The starting design was a 66-residue helical minibinder set against an HTH gntR-type domain-containing protein from Bacillota.

Target sequence: MIKIDPRSPHPYYEQIISAIKQQCLAKILLPGDKLPSVREMAGTILVNPNTISKAYQELERQGVIETLRGKGTYIAERQTNPINTELELKLQKQLEEFCIEALYLEIPKETLTAWIEENYKKLKKE

Starting design: GEEEEARRLTEKYADMQGFDDGTPLEDIIEYVRELIADAEADPDFAELAAQLKRILAYLERELAAQ

A model of the two together, with the target as the first chain:
């Protein structure tokens, strides 16, 4: 179930992208699992179809999902993808922004490392 | 060619959206136009906007051929 937080500063389409990725990491969604169509998802979580469409289109661009003609949209098999370099560079930039805030708050590096380890344990299921 | 690729993109788009045979072509076109406007308002979605414009052009040609 995807839950949208209207009070979050994050756009709804970003929340949907994150929720689907988290379900994949948790193994709730597995490669080959079928997702609802945009129209079906919009009706289920009561969100504008265009918002769902933006999320689905970005997830497909990133290789997280794929749409098969005549069959619908599915969780993609993980594979090497040229987009990974672009996504890694974007992630590195986001990390720089995070580190600026952490340094300003004087959070020790060891604390950040511990947070990273805890999140990897919490979010990734084997 | 370009026409075949536009058809492929459009069919994939329609499958993702969940449109069926009962959806009027005019309604699909309007929906695509709204999404183009949303995508153009966000620099992160410029590639999506370009792709949707190709889909729109294909759909408009299909409508004109009816």
């Amino acid at each position: 179930m995807i839950k949208i937080d209207p009070r979050s500063p994050h756009p709804y389409y970003e929340q949907i992208i994150s929720a689907i990725k988290q379900q994949c990491l948790a193994k709730i969604l597995l490669p080959g699992d079928k997702l609802p169509s945009v129209r079906e998802m919009a009706g289920t979580i009561l969100v504008n179809p265009n918002t769902i469409s933006k999320a689905y289109q970005e997830l497909e661009r990133q290789g997280v999902i794929e749409t098969l003609r005549g069959k619908g949209t599915y969780i993609a098999e993980r594979q090497t993808n040229p987009i990974n370099t672009e996504l890694e560079l974007k992630l590195q930039k986001q990390l720089e922004e995070f580190c600026i805030e952490a340094l300003y708050l004087e959070i020790p590096k060891e604390t950040l490392t511990a947070w990273i380890e805890e999140n990897y344990k919490k979010l990734k299921k084997e | 060619g370009e026409e075949e690729e536009a058809r492929r993109l459009t069919e994939k788009y329609a499958d993702m959206q969940g449109f069926d045979d009962g959806t009027p072509l005019e309604d699909i076109i309007e929906y695509v136009r709204e999404l183009i406007a949303d995508a153009e308002a966000d620099p992160d979605f410029a590639e999506l906007a370009a792709q949707l414009k190709r889909i729109l052009a294909y759909l408009e040609r299909e409508l004109a051929a009816q």

All structures and effects described here came from computational prediction, not measurement.

The binder's first helix supplied much of the interface. Its Glu11 and Asp15 met target Arg69, its Lys12 paired with target Glu60, and its Met16 and Gln17 hydrogen-bonded to the backbone of target Val38 and Arg39. Further along, binder Leu35 lay against target Asn50 and Ser53, and binder Phe45 against target Tyr13 and Lys54.

## Mutant 1: L48A

The predicted interaction with the target benefited from L48A. Leu48, in the binder's third helix, had rested on target Gln57, whereas alanine found no lasting partner. Elsewhere, binder Gln17 gained contacts with target Ser37 and Arg39 while some other packing disappeared, so the smaller residue may have let the binder resettle. This became the working design.

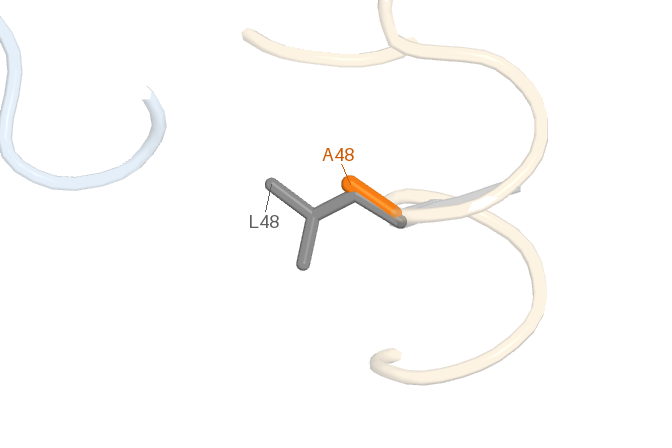
L48A, with the old binder laid onto the new pose and no target residue near enough to draw; close-ups show old side chains gray, new ones orange and target residues blue. These views use one predicted model apiece and draw its polar contacts as dashes; the text follows the consensus of the predictions, so the two can differ.

## Mutant 2: D15H

Under D15H, modelled binding was strongly disfavoured. Binder Asp15 had formed a salt bridge with target Arg69 and a hydrogen bond to the backbone of target Gly70. With histidine, which lacks the negative charge, the binder could not be placed reliably.

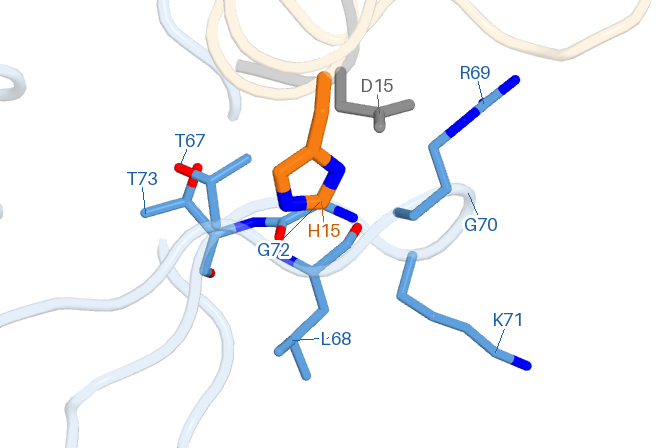
D15H laid onto the earlier pose, beside target Arg69 and Gly70.

## Mutant 3: F19L and F45K

As a result of F19L and F45K, much predicted affinity was lost. In the binder's loops, Phe19 had originally leaned on target Arg39, and Phe45 had most recently covered target Asn50 and Thr51. Removing both rings left no dependable arrangement, though neither replacement could be blamed alone.

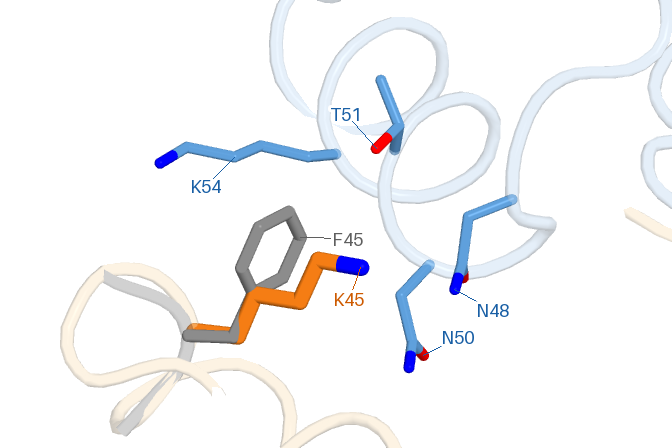
F45K laid onto the earlier pose, near target Asn50, Thr51 and Lys54.

## Mutant 4: A39I and Q51Y

The computed interaction suffered badly with A39I and Q51Y. Binder Ala39 had grazed target Asn50, and binder Gln51 had hydrogen-bonded to target Gln57. The mutant's position was uncertain, perhaps through added bulk or loss of that bond.

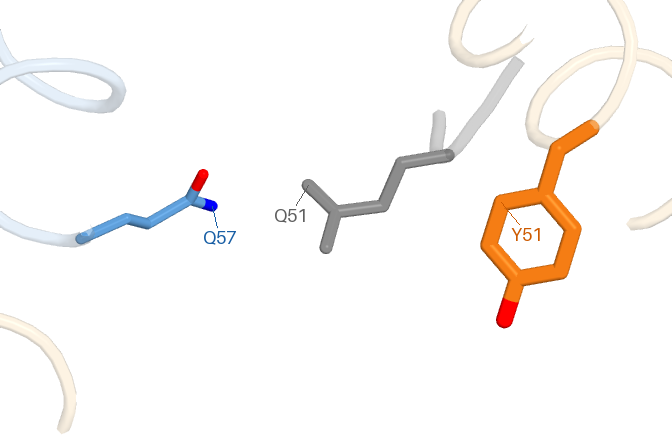
Q51Y laid onto the earlier pose, beside target Gln57.

## Mutant 5: D15F

Under D15F, interaction was predicted to be heavily disfavoured. A phenyl ring could reproduce neither the aspartate's salt bridge to target Arg69 nor its hydrogen bond to target Gly70, and no convincing complex emerged.

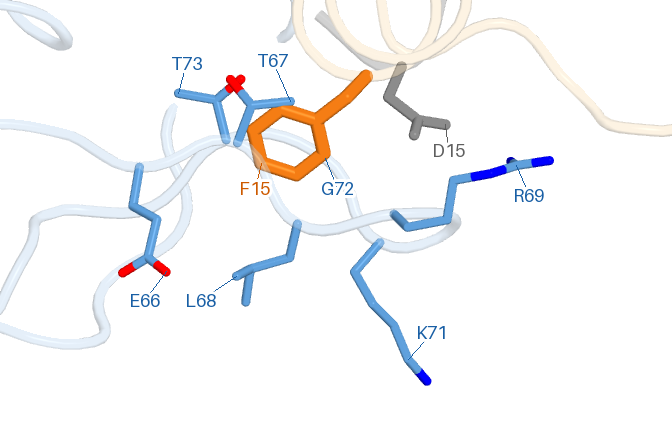
D15F laid onto the earlier pose, near target Thr67, Leu68 and Arg69.

## Mutant 6: D21Q

With D21Q, predicted affinity was neither appreciably gained nor lost. Asp21, in a binder loop, had only brushed target Arg69, and glutamine made no persistent contact, so little seemed at stake. The working design still carried L48A alone.

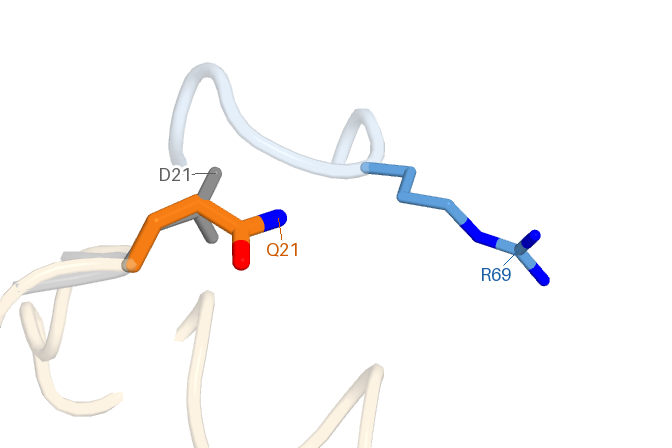
D21Q beside target Arg69.

## Mutant 7: E11K

The modelled interaction suffered greatly from E11K. Binder Glu11 had formed a salt bridge with target Arg69. Lysine presumably turned attraction into repulsion, and the binder had no well-defined placement.

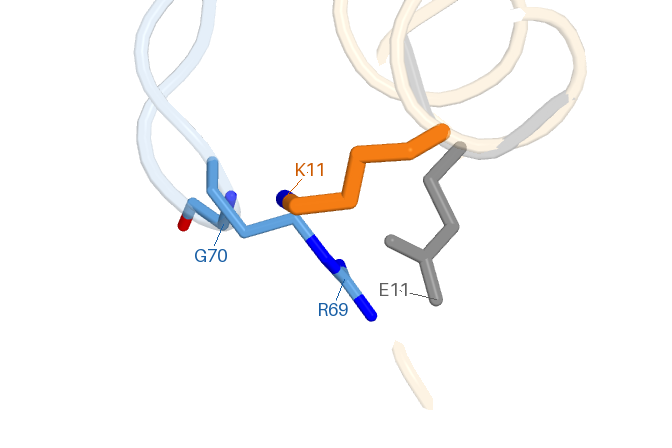
E11K laid onto the earlier pose, near target Arg69 and Gly70.

## Mutant 8: E11F and L52I

Under E11F and L52I, expected binding was sharply disfavoured. Binder Leu52 had scarcely reached target Asn50, while binder Glu11 had paired with target Arg69. Losing the acid was the likelier reason that no reliable complex appeared, but the two replacements were not separated.

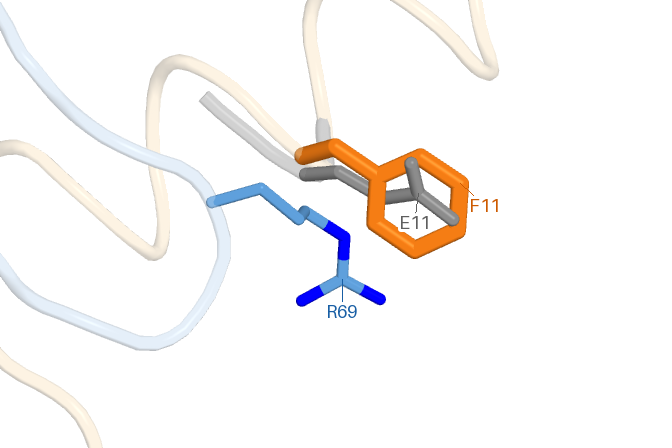
E11F laid onto the earlier pose, beside target Arg69.

## Mutant 9: Q17D

As a result of Q17D, a great deal of predicted affinity was lost. Aspartate still touched target Val38 and kept a backbone hydrogen bond with target Arg39, but lacked glutamine's bonds to target Ser37 and Ser53. It was probably too short to span the site. Binder Lys12 and Met16 also lost packing, and new contacts with target Gln57 and Thr67 did not compensate.

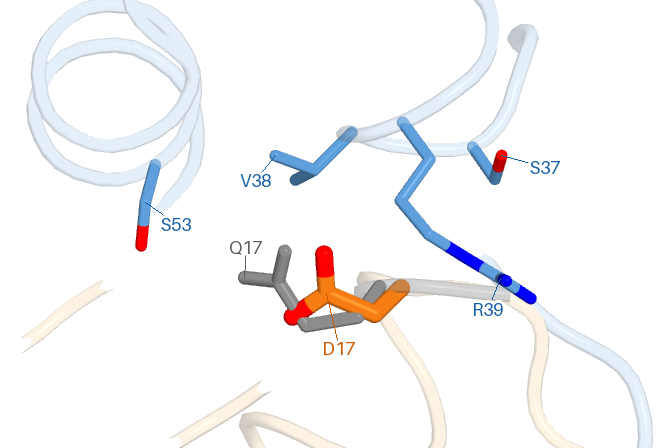
Q17D among target Ser37, Val38, Arg39 and Ser53.

## Mutant 10: D15M and L35S

The predicted interaction suffered severely with D15M and L35S. Methionine removed a charge facing target Arg69, and serine replaced a leucine that had lain against target Pro49 and Asn50. The binding geometry became uncertain; earlier results at position 15 suggested that losing the aspartate might have been enough.

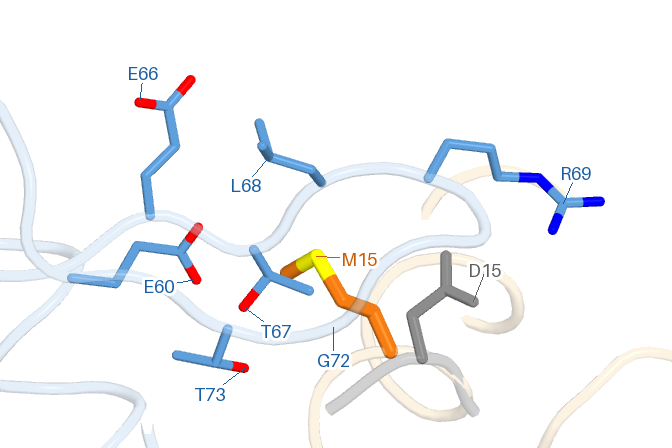
D15M laid onto the earlier pose, near target Glu60, Thr67 and Arg69.

## Mutant 11: L35A and A48L

Under L35A and A48L, modelled interaction was favoured. The restored Leu48 met target Gln57 again, while Ala35, in the second helix, only skimmed target Asn50. Binder Asp38 now reached that asparagine and formed a salt bridge with target Lys54, possibly because alanine left room. This became the working design. It differed from the start by L35A alone, so that replacement was helpful in the original sequence.

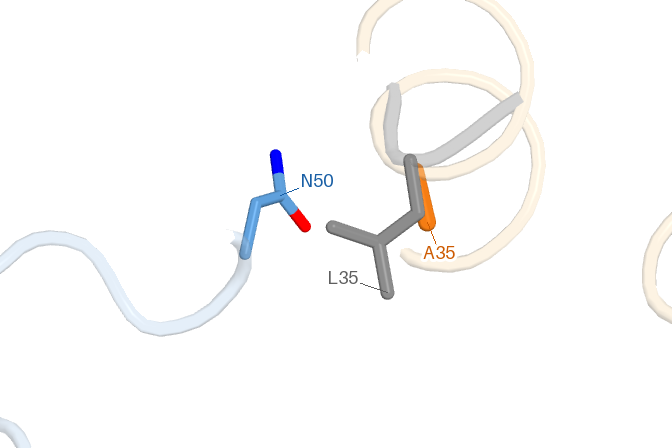
L35A beside target Asn50, with the old binder laid onto the new pose.

## Mutant 12: E30A and D38S

With E30A and D38S, computed affinity fell steeply. Binder Glu30 had no regular target partner, whereas binder Asp38 had engaged target Asn50 and Lys54. No trustworthy placement remained, plausibly for want of the salt bridge, although E30A may have contributed.

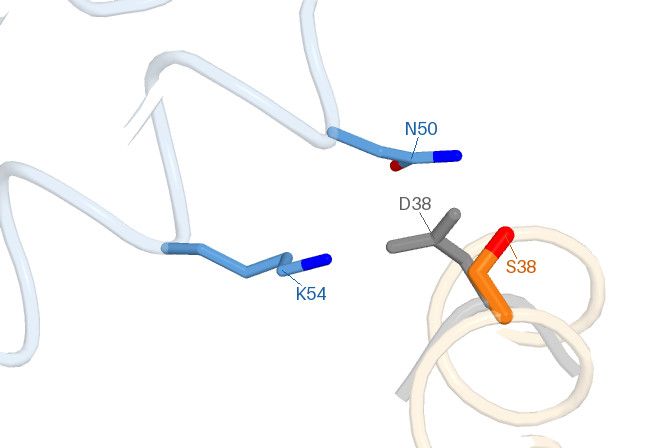
D38S laid onto the earlier pose, near target Asn50 and Lys54.

## Mutant 13: D15F

The predicted interaction suffered when D15F was made in the new working design, though less drastically than before. This time the ring lay against target Arg69 and Gly70, but the hydrogen bond to the Gly70 backbone was gone. Packing apparently could not stand in for the aspartate's polar chemistry.

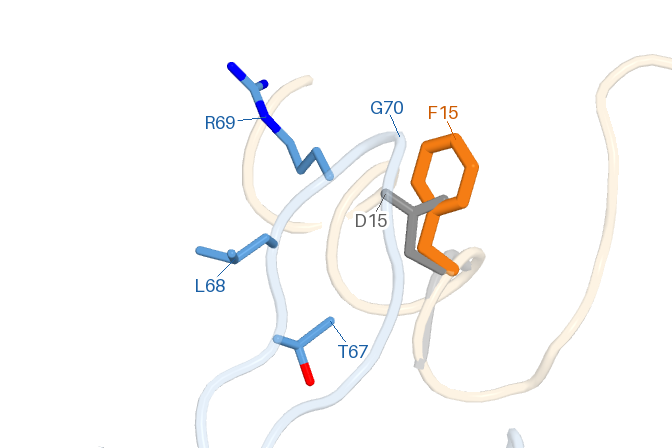
D15F beside target Thr67, Leu68, Arg69 and Gly70.

## Mutant 14: I28L

Under I28L, binding was predicted to be favoured. Neither side chain at this second-helix position had lasting contact with the target, so the effect was presumably indirect, perhaps through helix packing. Binder Gln17 regained contacts with target Ser37 and Arg39 that had lapsed in mutant 11, and binder Ala35 gained a backbone hydrogen bond with target Asn50, although binder Asp38 lost its salt bridge. I28L joined L35A in the working design.

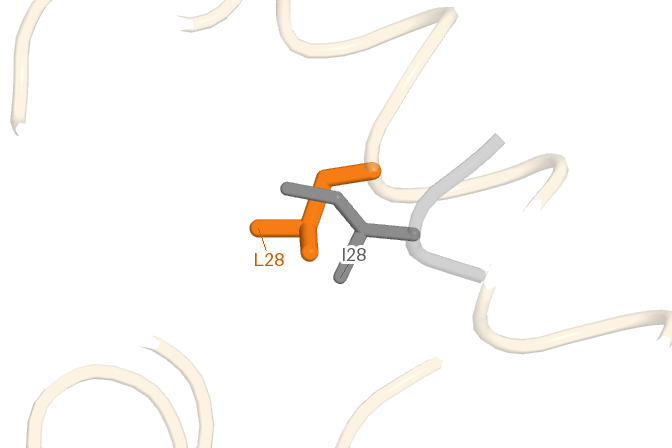
I28L, with no target residue close enough to draw.

## Mutant 15: Q17F

As a result of Q17F, much modelled affinity was lost. Phenylalanine pressed against target Val38, Arg39 and Ser53 and kept the backbone bond to Arg39, but the hydrogen bonds to target Ser37 and Ser53 vanished. Together with Q17D, this suggested that the site needed both glutamine's reach and its amide.

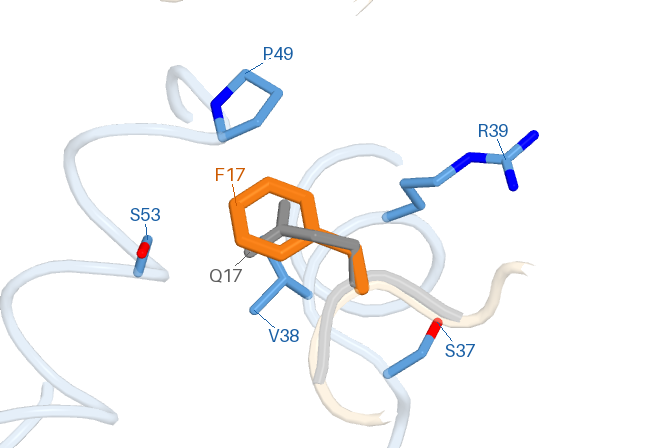
Q17F among target Ser37, Val38, Arg39, Pro49 and Ser53.

## Mutant 16: A39S

The computed interaction was essentially unaffected by A39S. Serine, like alanine, only grazed target Asn50, and its hydroxyl added no bond across the interface. The replacement was not kept.

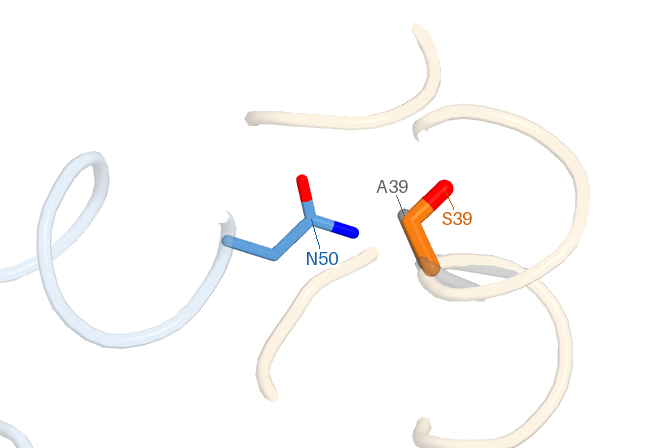
A39S beside target Asn50.

## Mutant 17: D44G and F45L

Under D44G and F45L, predicted binding was about the same. In this binder loop, glycine preserved the backbone hydrogen bond to target Lys54, which needs no side chain. Leucine stayed against that lysine but left target Asn50 and Thr51, a loss perhaps offset by a new hydrogen bond from binder Asp38 to Asn50. Neither replacement was carried forward.

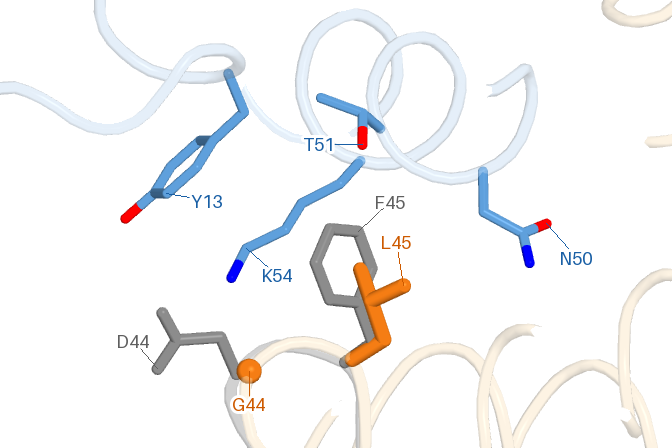
D44G and F45L near target Tyr13, Asn50, Thr51 and Lys54.

## What this target wanted from a binder

The best design was mutant 14, which differed from the start by I28L and L35A. Its predicted binding was far better than the starting design's, and its interface was modelled with confidence.

Final design: GEEEEARRLTEKYADMQGFDDGTPLEDLIEYVREAIADAEADPDFAELAAQLKRILAYLERELAAQ

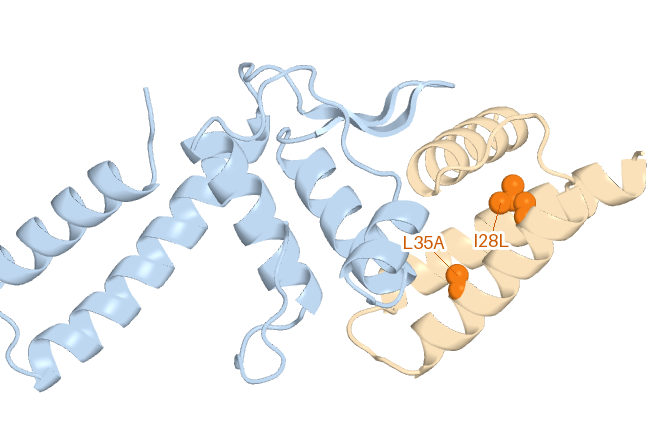
The final complex, with the target pale blue, the binder pale orange and the side chains changed by I28L and L35A as orange spheres.

The predictions favoured a first helix with acidic side chains at 11 and 15 facing target Arg69, and glutamine at 17 to bridge target Ser53 and the stretch from Ser37 to Arg39. Binder Lys12 paired with target Glu60, and binder Met16 nestled against target Val38, Tyr56 and Gln57, though neither was varied. Alanine was preferred to leucine at binder position 35, beside target Asn50, and leucine to isoleucine at 28, away from direct contact.

Some changes were tolerated at binder positions 21, 39, 44 and 45, while the case for keeping Phe19, Asp38 and Gln51 rested on their contacts and on paired replacements. The clearest things to avoid, by these predictions, were reversing the charge at 11, putting a ring in place of Asp15, and exchanging Gln17 for a shorter acid or an aromatic side chain.